Shaping a minibinder against a spider heme-binding protein

Our target is a heme-binding protein from Entelegynae: MKLLIAVVALFVVGEACERHGAKCPDYIVVQSKEGYEVREYPSIVWVSVSGNGKSKSDVSRKLIKQLYSYLGGANDKGLALDMMVPVRTKKVVNEGYNTYTMAVALKPEDSEHPPTPDNALLSVNREPPTTYIVRSFDGYARQDSIWDEHATALKTVLPPSEAANTSFYYMSVYDSPWRETDRLNEVWMEKA

We start from this 64-residue minibinder: MDLTDEEYEELPKLIDSDDDEDFKKAVKIVWKKNGGSPPDFSKDDEEMLLFYIYFLLRKYKKKK

Modelled complex:
């Protein structure tokens, strides 16, 4: 097990992450199991914005427009930046509403001195190297209930050695609605 | 699949608008370029519609 995992991780590190012409953050696969994958991500700069709602669809249009505006040049350098996938949305459940924090990663070349957003509601944060436990699933994920089911499925299959922080989870979306097949959606949980 | 110069100038104005009718116009422009029948999508698809429109705008800008 240990030797096989190390060999797989080395091979994965040798290729840049890309999905249907869009770049994604690189990572190392530490473990790949049925139902989940353990990934080590390097330090990543995320640009994020938050909103409250009863569902992701209540806020997502407003949140993505703000991120898009920043990437399109609404920053102190006036720079148009490439958008990476996934669009990652953190979900925190509260009483009567949820808090959603939508984020996109900056490419490494844009991360050393990231432009400051013109919009004060946006945050630019350097996330330290982080281990995530990731469950992938296909199709459309149009409802919070679908995301919650996959988050529950992930929690249910984790052995004690893969303890995860379950107080919140991330919803990662990679594909446009025009892609009807070969779709990727992911639930991410931080390794505890 | 590439945007025309006119579409590149028009789309940002439509998606920056707070008017839902302007957003619907933006979707129709991009939909026609995809060809085929419109999908039966809901308000829940709007996040990824905007993501895709942004991707097309960036692709056009890179070719210039």
């Amino acid at each position: 097990m240990k030797l096989l995992i190390a060999v797989v991780a080395l091979f994965v590190v040798g290729e840049a992450c890309e999905r249907h012409g869009a770049k994604c953050p690189d990572y190392i696969v530490v473990q790949s199991k049925e139902g989940y994958e353990v990934r080590e991500y390097p330090s990543i700069v995320w640009v994020s914005v938050s909103g409250n709602g009863k569902s992701k669809s209540d806020v997502s249009r407003k949140l993505i427009k703000q991120l898009y505006s920043y990437l399109g040049g609404a920053n102190d350098k006036g720079l148009a930046l490439d958008m990476m996938v996934p669009v990652r949305t953190k979900k925190v459940v509260n009483e009567g509403y949820n808090t959603y924090t939508m984020a996109v990663a900056l490419k490494p070349e844009d991360s050393e001195h990231p432009p400051t957003p013109d919009n004060a509601l946006l945050s630019v944060n350097r996330e330290p190297p982080t281990t995530y436990i990731v469950r992938s699933f296909d199709g459309y994920a149009r409802q919070d209930s679908i995301w919650d089911e996959h988050a529950t499925a992930l929690k249910t299959v984790l052995p004690p050695s893969e303890a995860a922080n379950t107080s919140f989870y991330y919803m990662s979306v990679y594909d446009s609605p025009w892609r009807e097949t070969d779709r990727l959606n992911e639930v991410w949980m931080e390794k505890a | 699949m590439d945007l025309t110069d006119e579409e590149y100038e028009e789309l940002p104005k439509l998606i920056d608008s707070d008017d839902d009718e302007d957003f619907k116009k933006a979707v129709k422009i991009v939909w026609k370029k995809n060809g085929g029948s419109p999908p039966d999508f809901s308000k829940d698809d709007e996040e990824m519609l905007l993501f895709y429109i942004y991707f097309l705008l960036r692709k056009y800008k890179k070719k210039k």

The structures here are modeled, so every effect on binding is a prediction rather than a measurement.

The binder's third helix lies against a hydrophobic stretch of the target that includes I64, Y68, L71, M83 and V87. Around it, the target offers the positive charges of K56, R61, K65 and R142, and a loop carrying P177 and W178, which the binder's second helix also reaches. From here on, residues belong to the binder unless I assign them to the target.

1. The thing to know about D16Q+Y52I+Y54M is that it leaves the predicted interaction about where it was. In helix 3, I52 covers target S176 and W178 as the tyrosine did. M54 keeps target Y68 and M83 but gives up target L71 and a hydrogen bond to the backbone of target L81. In helix 1, Q16 now rests against target Y68, which may compensate. We keep the starting design.

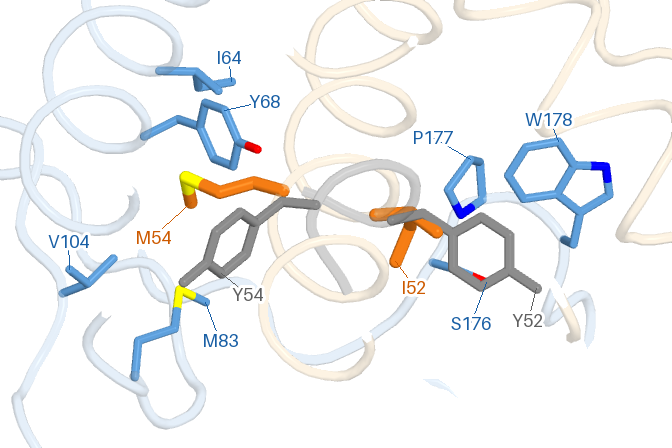
Y54M and Y52I near target Y68, M83 and W178, with old side chains in gray, new ones in orange and target residues in blue. The close-ups each come from a single predicted structure, whose polar contacts are dashed; only those that persist from model to model count as bonds in the text.

2. Once E47V+L50E+F55T is introduced, the modeled interaction persists essentially unaltered. Position 47 trades its salt bridge with target K56 for added nonpolar contact with target I64 and V87. E50 holds target I64 but loses target R61 and K65, while position 55 has little contact before or after. Gains and losses in helix 3 may cancel, and none of these swaps is kept.

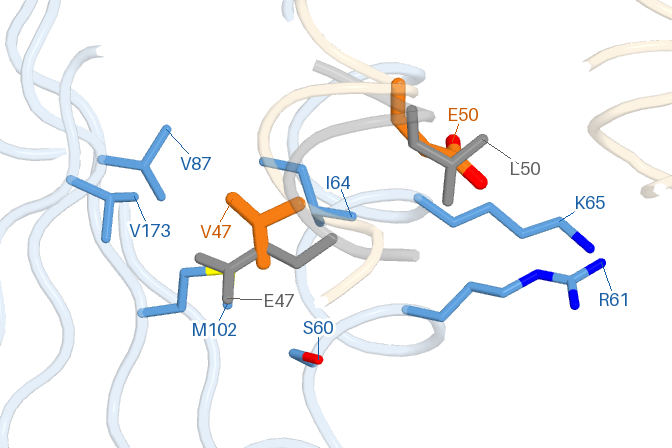
E47V and L50E among target R61, I64, K65, V87 and M102.

3. Swapped into the best design so far, I15D+N34W+L50Q impairs predicted binding. Originally, I15 meets target K65 and Y68, N34 leans on target W178, and L50 lies across target R61, I64 and K65. The variant cannot be placed reliably on the target, so we have no new contacts to read and cannot apportion the blame.

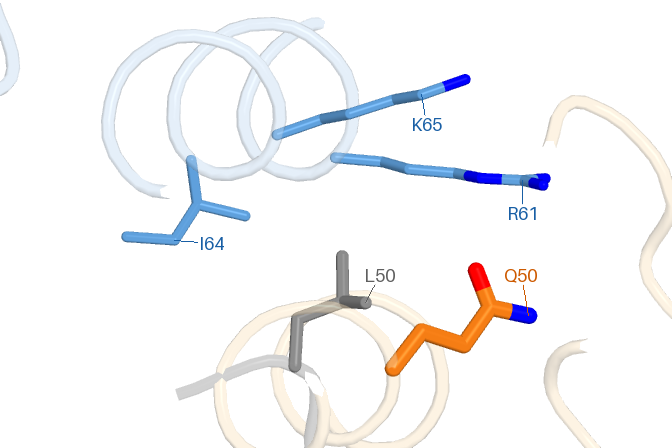
L50Q beside target R61, I64 and K65.

4. Given K62R, the variant is expected to roughly equal the best design so far in binding. Near the binder's C-terminus, arginine makes the same salt bridge to target D82 as lysine, though it also approaches the like charge of target K107. Either base seems to serve, and the lysine stays.

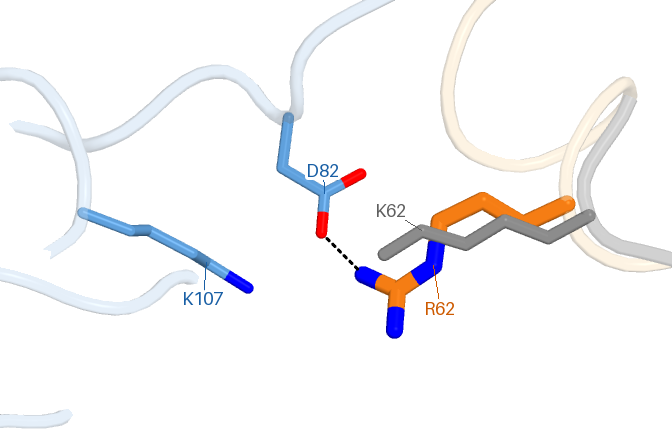
K62R with target D82 and K107.

5. Honestly, the modeled D20E+D44M+E47R variant looks like a step backward. Before the swaps, D20 pairs with target R61, D44 hydrogen-bonds to target S57, and E47 pairs with target K56. Afterward there is no dependable binding geometry. An arginine facing that lysine could be repelled, but the swaps arrive together, so this is only a suspicion.

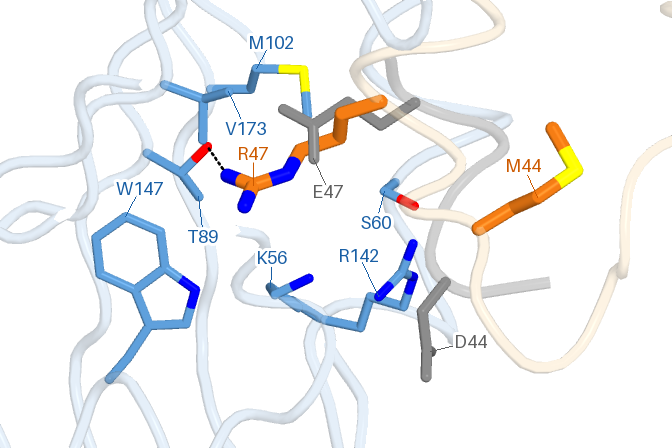
E47R and D44M with target K56, S60, M102 and R142.

6. The thing to know about E46K is that it weakens the computed interaction. E46, at the start of helix 3, forms a salt bridge with target R61, and with lysine there the binder's placement becomes uncertain. The likely reason is that an attraction has turned into a repulsion.

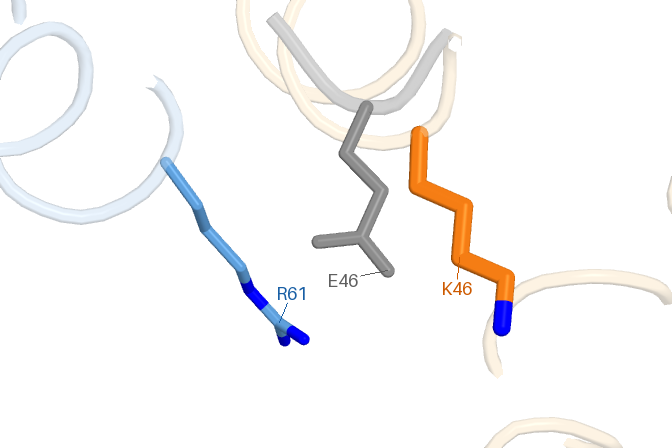
E46K next to target R61.

7. With Y54L introduced, the predicted interaction holds about steady. Leucine still touches target Y68, L71 and M83, but has no hydroxyl to offer the backbone of target L81. Together with the methionine in variant 1, this suggests that nonpolar bulk is enough at position 54. We stay with the starting design.

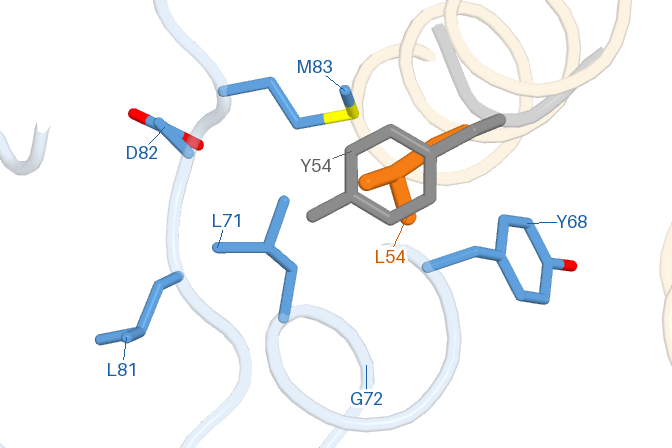
Y54L among target Y68, L71, L81 and M83.

8. Swapped in alone, I15D impairs modeled binding. In helix 1, isoleucine sits against target Y68 while its backbone hydrogen-bonds to target K65. The aspartate variant has no trustworthy fit, plausibly because a small, charged group replaces a greasy one beside an aromatic ring. This swap could be enough to explain variant 3.

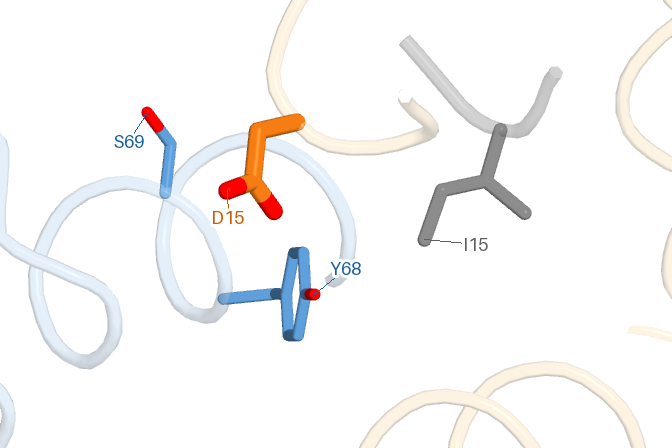
I15D, laid onto the earlier design's pose, near target Y68 and S69.

9. Given G36I+E46D+F51Y, the variant is expected to far surpass the best design so far in binding. I36 reaches from a loop to target W178, where glycine made no lasting contact. D46 keeps the salt bridge to target R61 and adds one to target R142. Y51 retains target M83 and V87, exchanges target V85 for target I64, L71 and V104, and hydrogen-bonds to the backbone of target M84. Tyrosine suits a greasy surface with a backbone partner for its hydroxyl, but no swap can claim the gain alone. All three go forward.

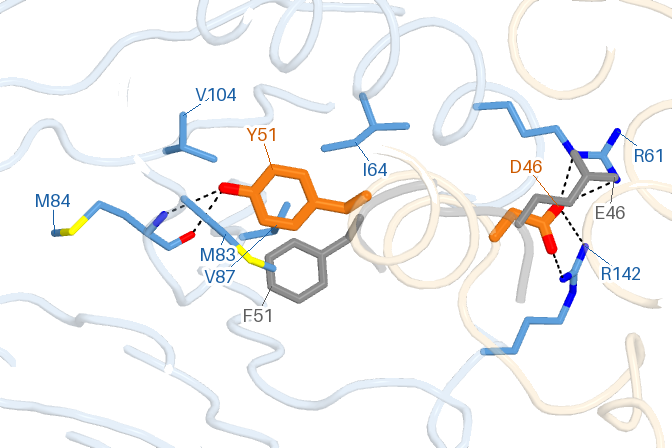
F51Y and E46D with target R61, I64, M83, M84, V104 and R142.

10. Honestly, W31F looks like a large step backward in the prediction. In helix 2, the smaller ring touches target P177 and W178 just as tryptophan does, so the local contacts do not explain the drop. Farther off, Y51 loses target I64 and L71, and Y52 loses target M83, hinting that helix 3 sits differently. The swap is set aside.

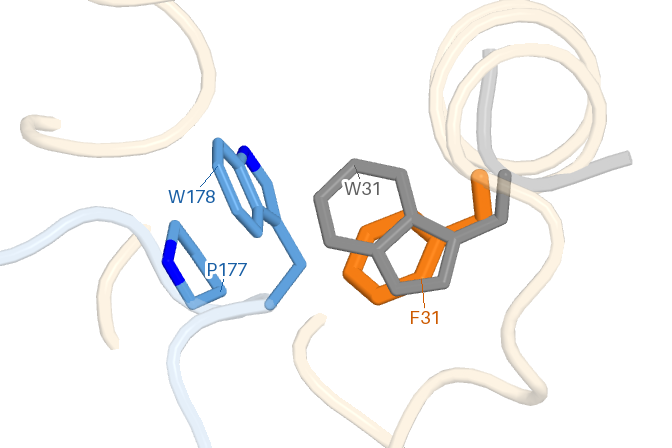
W31F against target P177 and W178.

11. The thing to know about D44M is that it strengthens the predicted interaction. Both residues at this loop position touch target Y140 and make a backbone hydrogen bond to target R142. Methionine may simply lie better against the aromatic ring, although the unchanged partners leave that open. It also points suspicion in variant 5 toward the other swaps. M44 joins the best design so far.

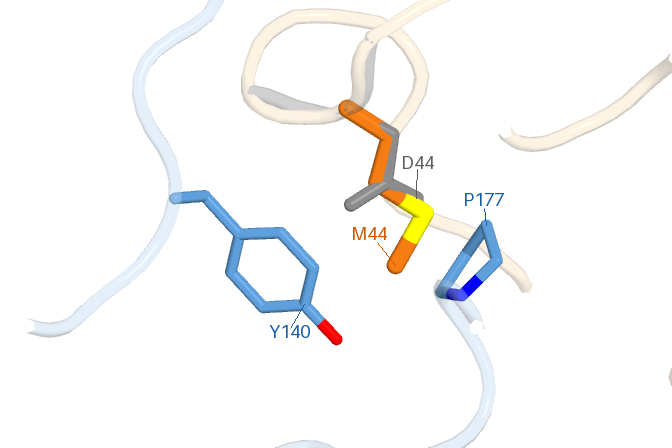
D44M with target Y140 and P177.

12. Once W31F+E47D+F55L is introduced, the computed interaction weakens. F31 and D47 keep their predecessors' partners. The visible loss is at position 55, where phenylalanine by now spans target Y68, L71, D82 and M83, while leucine reaches only the methionine. That lost coverage may contribute, but this variant does not isolate it.

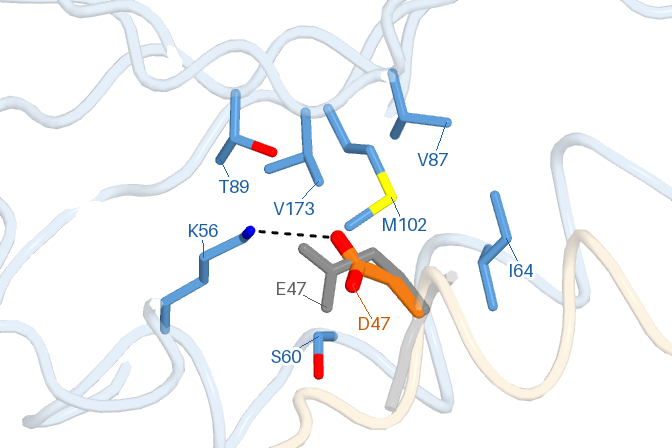
E47D among target K56, S60, I64 and M102.

13. Swapped into the best design so far, F55K impairs predicted binding. Lysine abandons the ring's broad footprint and merely grazes target G21, A22 and M83. Why, then, was threonine tolerated in variant 2? Probably because F55 was hardly engaged in the starting design and had little to lose.

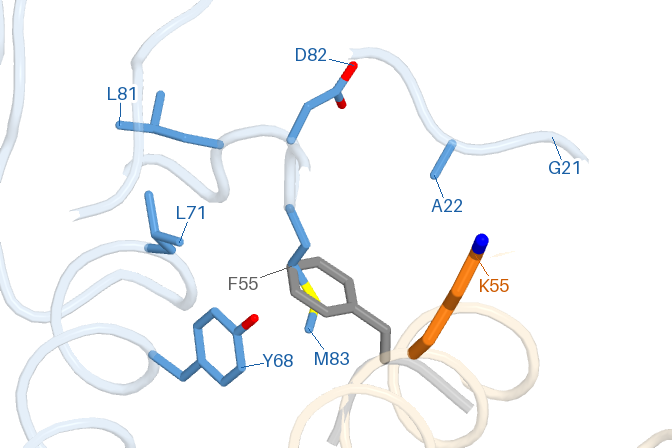
F55K with target G21, A22, Y68, L71, D82 and M83.

14. Given D46N, the variant is expected to fall short of the best design so far in binding. Asparagine has nearly the same shape, still touches target R61 and hydrogen-bonds to target R142, but the salt bridges to both are gone. Alongside E46K, this argues that the negative charge itself matters.

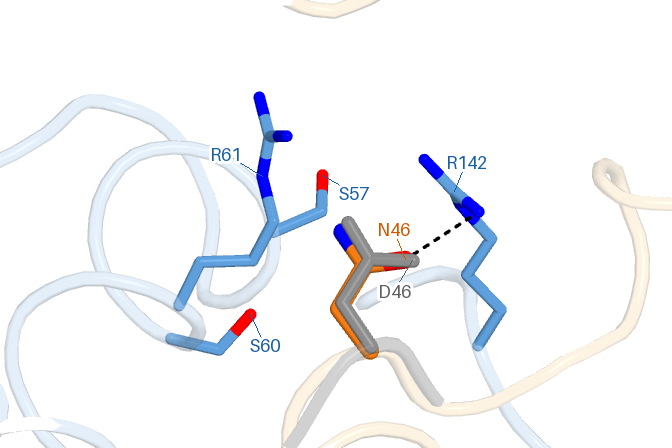
D46N near target S57, S60, R61 and R142.

15. Honestly, E47D on its own looks like a predicted setback. Aspartate keeps the salt bridge to target K56 and the contacts with target S60, I64 and M102, so the cause is not obvious locally. Elsewhere, M48, Y51 and Y52 lose target P177, L71 and M83, respectively. Perhaps a shorter acid reaches the lysine only by shifting helix 3, a demand the uncharged valine of variant 2 would not make.

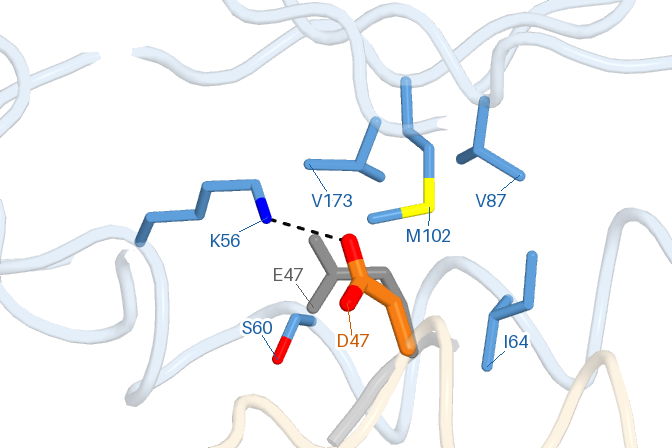
E47D with target K56, S60, I64, V87, M102 and V173.

16. The thing to know about F41E+E47L+M48Y is that it sharply weakens the modeled interaction. Beforehand, the backbone of loop residue F41 hydrogen-bonds to target R142, E47 pairs with target K56, and M48 nestles among target V87, V173, Y174 and P177. No convincing arrangement emerges for the variant. Tyrosine might crowd the methionine's space, but we cannot separate that from the other swaps.

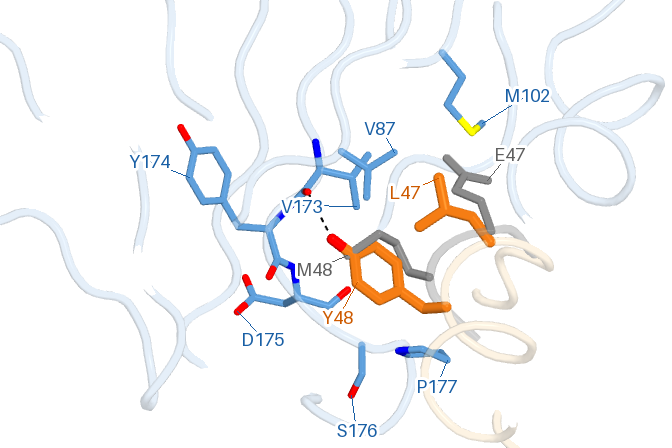
M48Y and E47L with target V87, M102, V173, Y174 and P177.

17. Once W31F is introduced into the design that now carries M44, the predicted interaction strengthens. Either ring again meets target P177 and W178, while Y52 moves from the proline to that target tryptophan. The same swap fared far worse in variant 10, whose background differs only at position 44. The contacts do not explain the reversal, so we keep F31 without calling it a general preference.

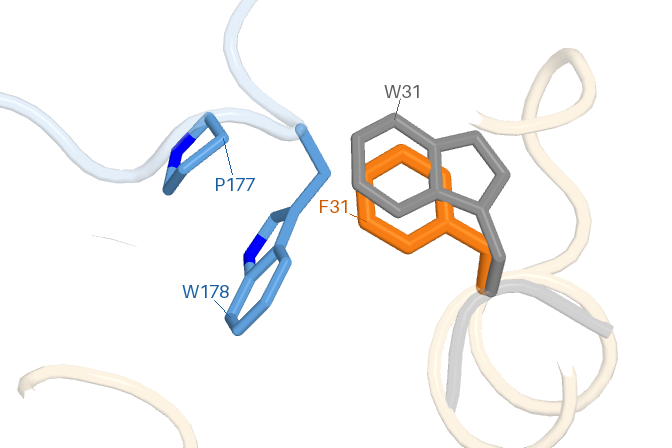
W31F beside target P177 and W178.

The best design overall carries W31F+G36I+D44M+E46D+F51Y. It is predicted to bind far better than the start, and its interface is modeled with confidence.

Here is its sequence: MDLTDEEYEELPKLIDSDDDEDFKKAVKIVFKKNGISPPDFSKMDDEMLLYYIYFLLRKYKKKK

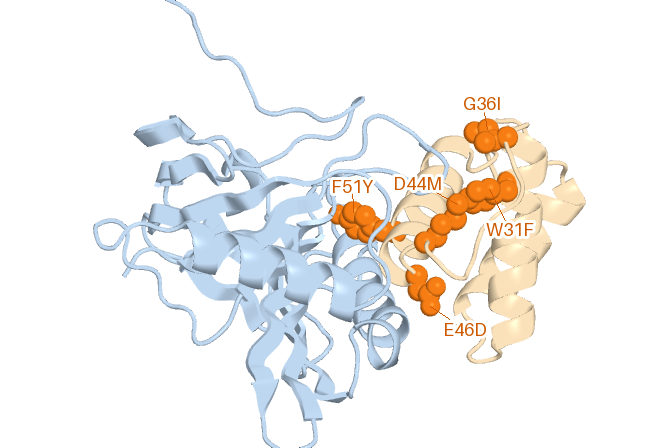
The whole final complex, with the target in pale blue, the binder in pale orange and side chains that differ from the start as orange spheres.

So what does this target want? The predictions favor a third helix that brings large hydrophobic side chains to the site: methionine at 48, an aromatic ring at 55 once that position is engaged, and tyrosine at 51, although the last arrived with other swaps. At the start of that helix they favor an acid at 46 facing target R61 and R142, and glutamate over aspartate at 47 facing target K56.

Around this core, they favor isoleucine over aspartate at 15 and methionine at 44 against target Y140. Nonpolar residues at 31 and 36 cover target W178, with the better ring at 31 depending on context. Position 54 accepts leucine, and 62 accepts either lysine or arginine. The changes to avoid, by these predictions, are neutralizing or reversing the charge at 46, shortening the acid at 47, and putting a charge in place of the hydrophobic side chain at 15 or 55.